Substitutions in a minibinder against a Deinococcus HDIG-domain protein

Target sequence: MGLALEVRDGETKGHTDRVTALALRLARALRWGAYLHDIGKIAIPDTVLLKPGSLDAYEWAVMRSHVLEGLRFAQTLGFLPQAALEVVADHHERWDGQGYPADKAGHEISLAGRLFALCDVYNALTSERPYKAAWSPRAALAEIEAQAGRHFDPELTQLFVQVIGVHQALSH

Starting binder: MKKLSKRDLELIIALIVLWFARGSPEPNDNDEEAMAILAKGMMEGKSLKESFSEAMKYLKENQ

Co-folded model of the target and the binder:
Amino acid sequence: MGLALEVRDGETKGHTDRVTALALRLARALRWGAYLHDIGKIAIPDTVLLKPGSLDAYEWAVMRSHVLEGLRFAQTLGFLPQAALEVVADHHERWDGQGYPADKAGHEISLAGRLFALCDVYNALTSERPYKAAWSPRAALAEIEAQAGRHFDPELTQLFVQVIGVHQALSH
Amino acid sequence: MKKLSKRDLELIIALIVLWFARGSPEPNDNDEEAMAILAKGMMEGKSLKESFSEAMKYLKENQ
């Protein structure tokens, strides 16, 4: 099915309003995910979180365990919207199924989680950090685009790169 | 249960980016108007660039 009814002008406005409301709920969920994601990293030992190079099997178990415990904590708060819980659960999953903790692939990853991955990496690359210079938006988008179909949802990546590009062109 | 189109996803991402560029924890009245301008433009078939530009112009003029 999935047959879309051709909607009249009044229902087209209603559809746009519902899509806009969804965008706001997703944006709030992404902000909650960013906040909770940073707090969750406090529990990860620096020897794992900050390790250069690949993690070994033990270090991966530590990473997976903290994600699951973070999700249980977020669920017990009782005030977080569902999309925020989806970000917490999914924010380390990869489109190609090589993420964690559940090895979700493709559309098994929530829309909120797939959007968060793009926002989080873009922000991380373009933000100045101690001992790390910020990348240009152009370089960050090139890296993100190179990971389409691997780390990131390819359709969302294409749209994300397009939208950020417009924003950058319109900014000083 | 309506499936999200490519155009719906484009609008969603554009609204998220517009809001995040503001840095505010919640949209104020000006942010809500800018989002309405962006959404209306795209609903009327304007390009993403044109719609985004009108929304950003509104924000600049209304701080």
């Amino acid at each position: 099915m999935g047959l879309a009814l051709e909607v009249r002008d009044g229902e087209t406005k209603g559809h746009t309003d519902r899509v806009t409301a969804l965008a706001l709920r997703l944006a709030r969920a992404l902000r909650w995910g960013a906040y909770l994601h940073d707090i969750g990293k406090i529990a990860i030992p620096d020897t794992v979180l900050l390790k250069p190079g690949s993690l070994d099997a033990y270090e991966w178990a530590v990473m997976r365990s903290h994600v699951l415990e973070g999700l249980r904590f977020a669920q017990t708060l009782g005030f977080l919207p569902q999309a925020a819980l989806e970000v917490v659960a999914d924010h380390h999953e990869r489109w190609d199924g090589q993420g964690y903790p559940a090895d979700k692939a493709g559309h098994e990853i929530s829309l909120a989680g797939r959007l968060f991955a793009l926002c989080d990496v873009y922000n991380a690359l373009t933000s100045e950090r101690p001992y790390k210079a910020a990348w240009s938006p152009r370089a960050a988008l090139a890296e993100i685009e190179a990971q389409a179909g691997r780390h990131f949802d390819p359709e969302l990546t294409q749209l994300f790169v397009q939208v950020i590009g417009v924003h950058q062109a319109l900014s000083h | 249960m309506k499936k999200l189109s490519k155009r719906d996803l484009e609008l969603i991402i554009a609204l998220i980016v517009l809001w995040f560029a503001r840095g505010s924890p919640e949209p104020n009245d000006n942010d809500e108007e800018a989002m309405a301008i962006l959404a209306k433009g795209m609903m009327e078939g304007k390009s993403l660039k044109e719609s985004f530009s009108e929304a950003m112009k509104y924000l600049k003029e209304n701080q």

The target is a putative nucleotidyltransferase with an HDIG domain from Deinococcus, possibly just one domain of it. The site is helical and largely nonpolar, running along target residues His15 to Arg31 and Glu155 to Ser171, with Leu111, Leu115 and Cys119 also contributing. The 63-residue binder lays its first helix across this surface, flanked by a loop and two more helices.

All structures and binding outcomes here are computed, not measured. Each trial makes substitutions in the best binder so far, the incumbent, and is compared with it.

Trial 1 changes Ile13 to Leu and Ala14 to Val in the first helix. Ile13 rests against target Leu115, Leu159, Phe160 and Val163, and Ala14 also meets Val163. The calculation strongly disfavors the pair. Leu13 loses target Val163, Val14 keeps it, and binder Lys49 and Met56 lose their contacts. Reshaping this snug patch may displace the third helix, though either substitution could be responsible.

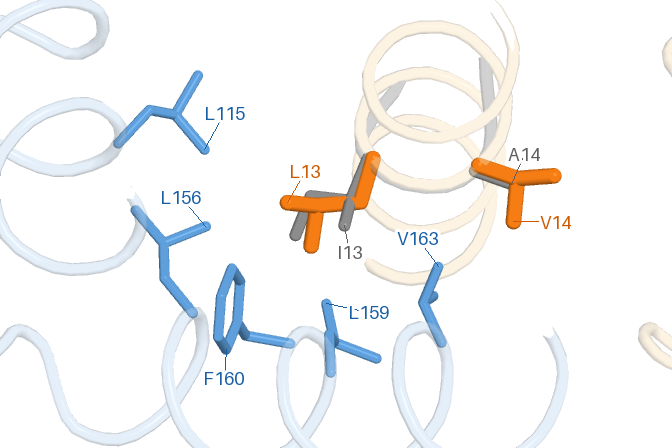
Ile13 to Leu and Ala14 to Val near target Leu115, Leu159, Phe160 and Val163, with old side chains gray, new ones orange and target residues blue. In every panel, a dashed line is a polar contact in that particular model; a bond that most other predictions lack is treated as absent in the text.

In trial 2, Ile16 to Thr alters a first-helix residue that sits against target Ala27 and Leu30. It is strongly disfavored. Thr16 keeps both neighbors and reaches target Leu115, which binder Ile13 loses. The likely cost is putting a smaller side chain with a hydroxyl into nonpolar surroundings.

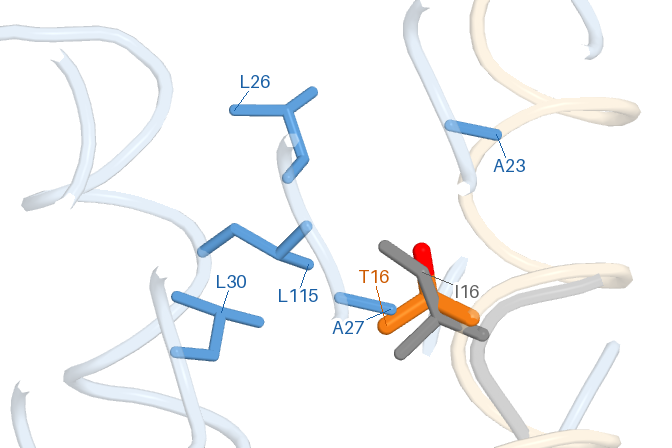
Ile16 to Thr beside target Ala27, Leu30 and Leu115.

Trial 3 combines Leu9 to Thr, Pro27 to Leu and Lys49 to Ile. Leu9 contacts target Leu111 and Leu156, Pro27 in the loop grazes target Leu24 and Arg28, and Lys49 lies on target Val166. The calculation comes out heavily against this set. Thr9 shifts to target Leu159, Leu27 settles on target Leu24, and Ile49 keeps Val166. Binder Glu26 also loses its salt bridge to target Arg28, which is one plausible cost among several.

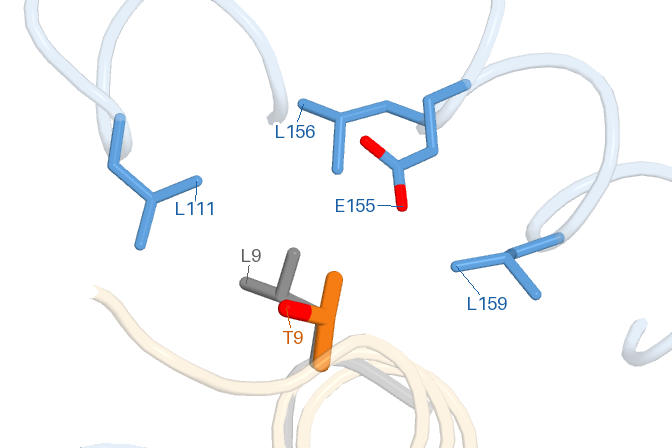
Leu9 to Thr with target Leu111, Glu155, Leu156 and Leu159.

Trial 4 makes Leu15 to Ala in the first helix, plus Ser24 to Asp and Glu26 to Leu in the loop. Leu15 covers target Thr20 and Ala23, Ser24 brushes target Arg31, and Glu26 pairs with target Arg28. The result is strongly disfavored. Ala15 hardly reaches Ala23, Asp24 makes a backbone hydrogen bond with Arg31, and Leu26 moves to target Trp32. Binder Glu32 takes over the Arg28 salt bridge, but that apparently cannot offset the lost packing and rearranged loop.

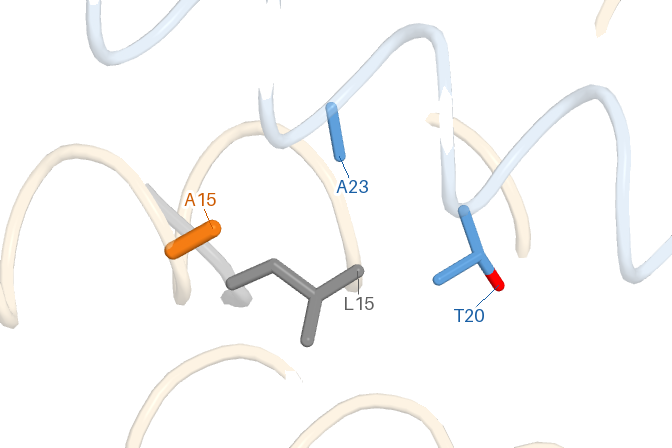
Leu15 to Ala next to target Thr20 and Ala23.

Trial 5 is Phe52 to Met, where the third helix meets target Val166, His167 and Leu170. The calculation favors it, making this the incumbent. Met52 keeps Val166 and Leu170 but gives up His167. The contacts alone do not explain the gain; perhaps a flexible chain fits between the helices more easily than a rigid ring.

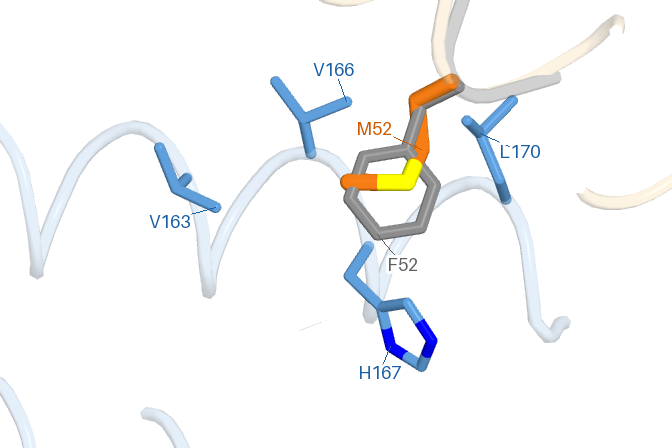
Phe52 to Met among target Val163, Val166, His167 and Leu170.

Trial 6 pairs Leu9 to Ile with Glu10 to Lys. Leu9 touches target Leu111 and Leu156, while Glu10 lies along target Leu159. The calculation has no real preference, so the incumbent stays. Ile9 trades its partners for Leu159, and Lys10 keeps Leu159 while hydrogen bonding to target Gln162. This end of the helix seems tolerant, unless the two effects cancel.

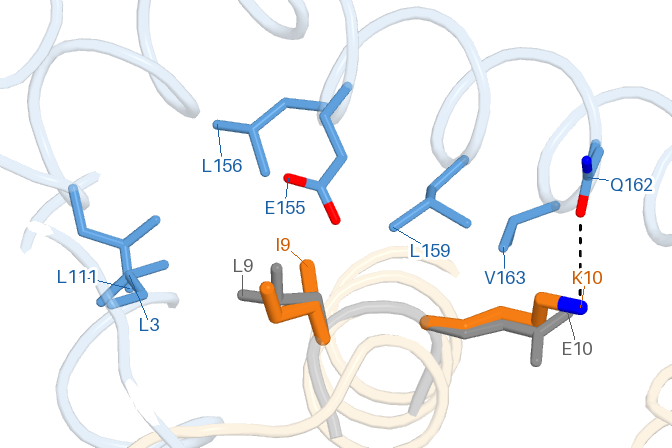
Leu9 to Ile and Glu10 to Lys near target Leu111, Leu156, Leu159 and Gln162.

Trial 7 changes Ile16 to Asn and, in the second helix, Met43 to Leu. Ile16 contacts target Ala27 and Leu30, and Met43 contacts target Thr16. Together they are strongly disfavored. Asn16 hydrogen bonds to the target backbone at Ala23 and Ala27 but loses Leu30, while Leu43 keeps its partner. Given trial 2, the amide is the likelier culprit, since its hydrogen bonds may not repay the cost of burying it.

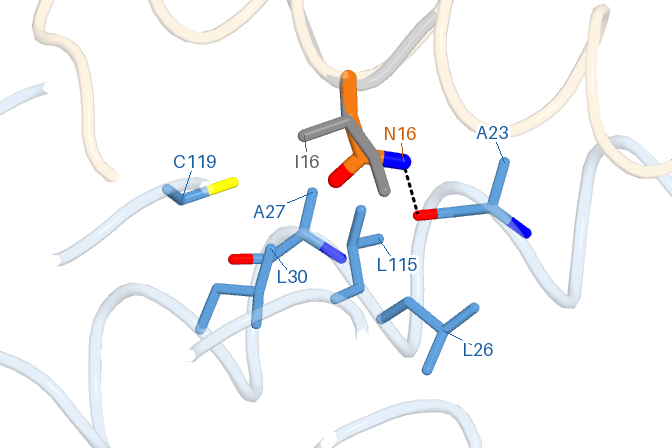
Ile16 to Asn near target Ala23, Ala27 and Leu30.

Trial 8 shrinks two first-helix residues, Val17 to Ala and Phe20 to Leu. Val17 meets target Val163, Ile164 and His167, and Phe20 spans target Ala27, Leu30, Arg31 and Cys119. This is disfavored by the calculation. Ala17 only skims Val163 and Ile164, and Leu20 retains just Arg31. A gap left at position 17 could account for it, but the substitutions are not tested separately.

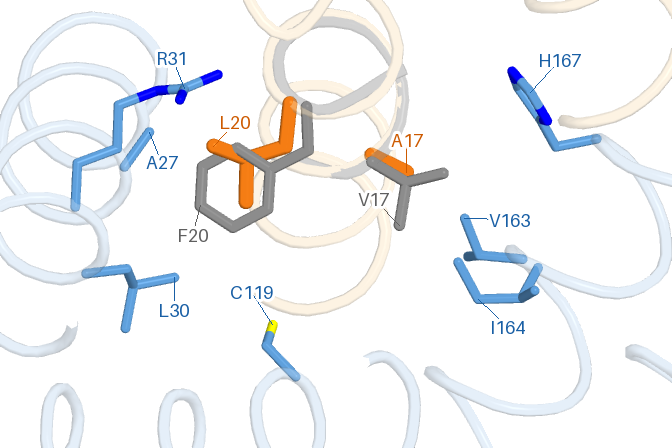
Val17 to Ala and Phe20 to Leu with target Leu30, Arg31, Val163, Ile164 and His167.

Trial 9 tries Met52 to Val, at the residue lying on target Val166 and Leu170. The calculation disfavors it by a wide margin. Val52 has the same partners, so the contacts offer little explanation. Valine is short and branches near the backbone, and it probably fills the space and supports the helix less well than either methionine or phenylalanine.

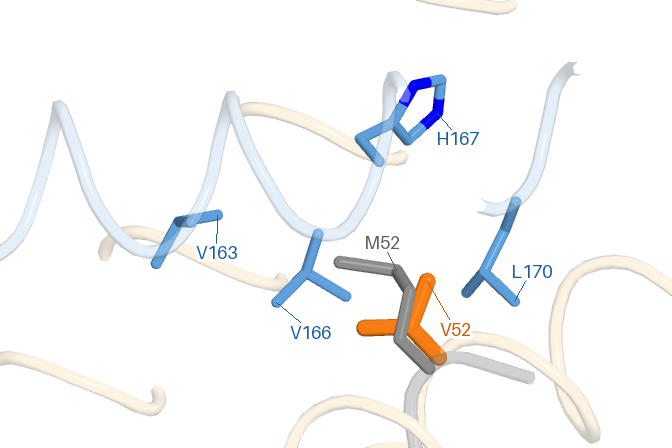
Met52 to Val beside target Val166 and Leu170.

Trial 10 makes Met43 to Glu and Glu54 to Lys. Met43 touches target Thr16, while Glu54 in the third helix has no lasting target contact. The pair is favored and becomes the incumbent. Glu43 stays against Thr16 and adds a hydrogen bond to it, whereas Lys54 remains off the interface. A carboxylate suits a threonine hydroxyl, making that bond an attractive explanation, though Lys54 could help indirectly.

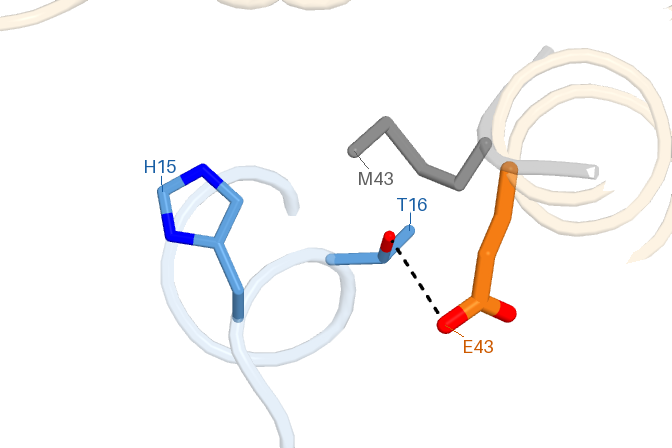
Met43 to Glu near target His15 and Thr16.

Trial 11 combines Phe20 to Gln, Ser24 to Asp and Met35 to Phe. Phe20 contacts target Ala27, Leu30 and Arg31, Ser24 makes a backbone hydrogen bond with Arg31, and Met35 in the second helix rests on target Leu24. The calculation favors the set, and all three are carried forward. Gln20 only grazes target Leu30 and Cys119, and Phe35 keeps Leu24. Asp24 retains the hydrogen bond and lies against Arg31, which also gains a salt bridge from binder Glu26. More polar surroundings may suit that arginine, but no single substitution can be credited.

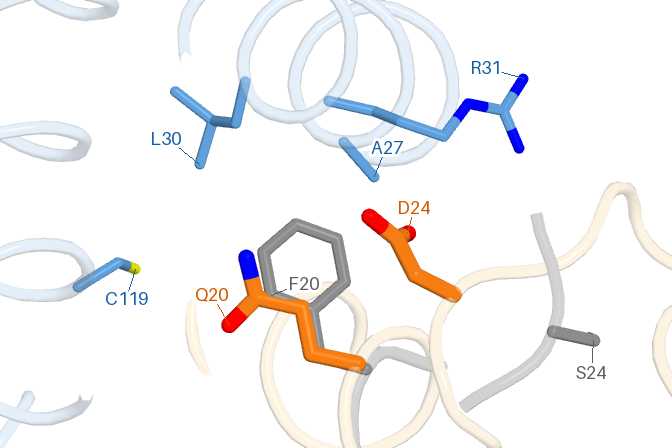
Phe20 to Gln and Ser24 to Asp around target Ala27, Leu30, Arg31 and Cys119.

Trial 12 is Asp24 to Val, at the loop position that bonds to and leans on target Arg31. It is neither favored nor disfavored, and Asp24 stays. Val24 makes no persistent target contact, suggesting that this position adds little to predicted binding and is unlikely to explain trial 11.

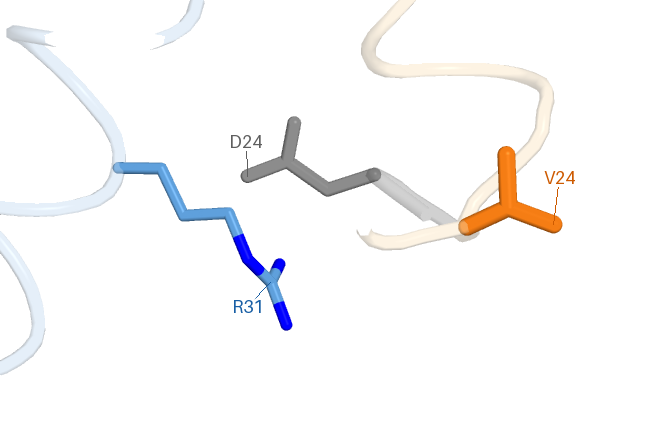
Asp24 to Val beside target Arg31.

Trial 13 changes Asp8 to Tyr and Glu43 to Gln. Asp8, early in the first helix, hydrogen bonds to target His15 and sits against it and Val19; Glu43 hydrogen bonds to target Thr16. The calculation strongly disfavors the combination. Both new residues keep the packing but lose the hydrogen bonds, suggesting that this polar edge prefers acidic partners at one or both positions.

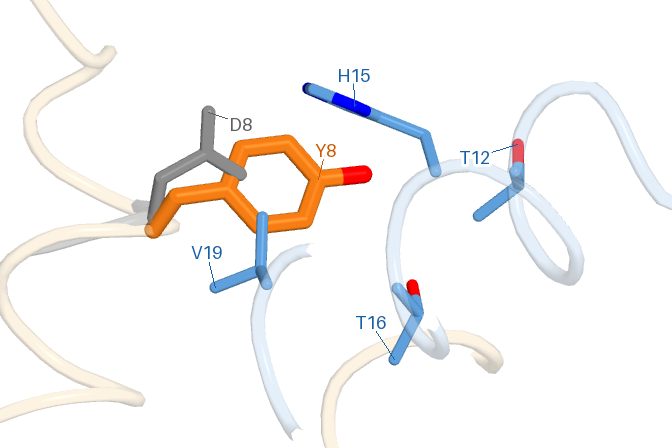
Asp8 to Tyr near target His15, Thr16 and Val19.

Trial 14 makes only Asp8 to Ser, again opposite target His15 and Val19. It is disfavored. Ser8 still hydrogen bonds to His15 and touches Val19, but no longer packs against the histidine. A hydrogen bond alone appears insufficient, so aspartate's charge or greater reach probably matters too.

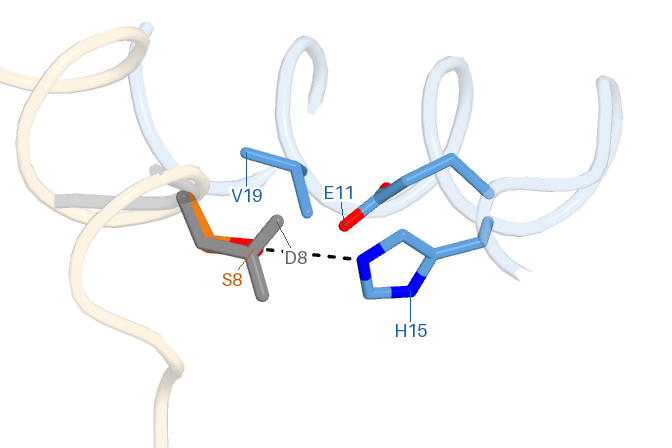
Asp8 to Ser with target Glu11, His15 and Val19.

Trial 15 pairs Ile16 to Ser with Glu26 to Met. Ile16 lies on target Ala27 and Leu30, and Glu26 forms salt bridges with target Arg28 and Arg31. This is heavily disfavored by the calculation. Ser16 scarcely reaches its neighbors, and Met26 merely brushes Arg28. Lost nonpolar packing and lost charge pairing probably both contribute.

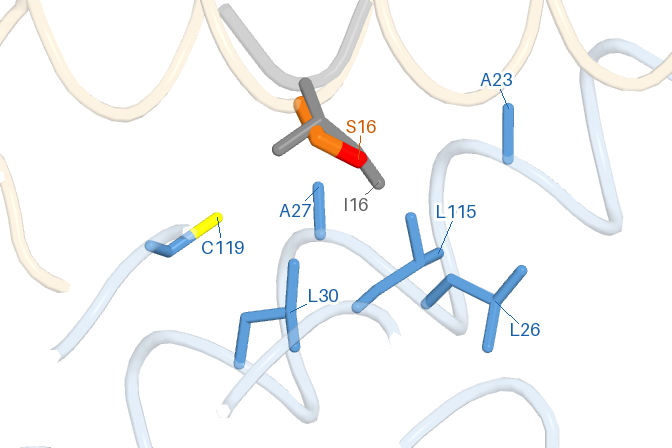
Ile16 to Ser near target Ala27 and Leu30.

Trial 16 makes Glu32 to Ile in the second helix and Leu48 to Ala in the third. Glu32 lightly touches target Leu24 and Arg28, while Leu48 covers target Val163 and Val166. The calculation disfavors the pair. Neither new residue holds a target contact, and binder Glu26 loses its bridge to target Arg31. Uncovering the valines is a likely cost, though Ile32 may share the blame.

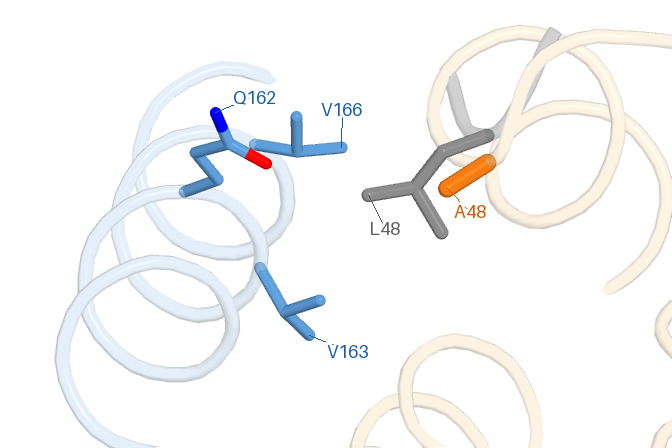
Leu48 to Ala near target Gln162, Val163 and Val166.

The best design overall comes from trial 11 and is strongly favored over the start, with a confidently predicted interface. It carries Phe20 to Gln, Ser24 to Asp, Met35 to Phe, Met43 to Glu, Phe52 to Met and Glu54 to Lys.

Final binder: MKKLSKRDLELIIALIVLWQARGDPEPNDNDEEAFAILAKGMEEGKSLKESMSKAMKYLKENQ

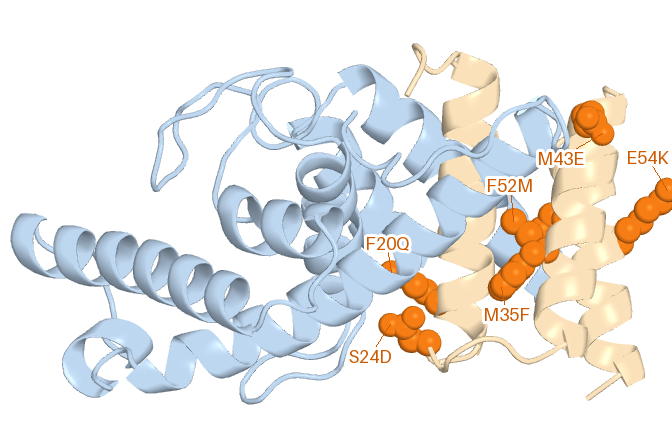
The final complex, with the target pale blue, the binder pale orange and side chains that differ from the start as orange spheres.

For this target, the predictions favor a closely fitted nonpolar face on the binder's first helix. The clearest case is Ile16 against target Ala27 and Leu30, where every design with a smaller polar residue fares much worse. Combined substitutions also support keeping Ile13, Ala14, Leu15 and Val17. On the third helix, the preference is for Leu48 over the target valines and flexible Met52 by target Leu170.

At the edges, the predictions favor acidic binder residues: Asp8 for target His15 and, less certainly, Glu43 for target Thr16 and Glu26 for target Arg28 and Arg31. Binder positions 9, 10 and 24 allow some variation, and position 20 need not be aromatic. They argue against shrinking the core side chains, burying polar groups among them, placing valine at 52, or neutralizing those edge acids.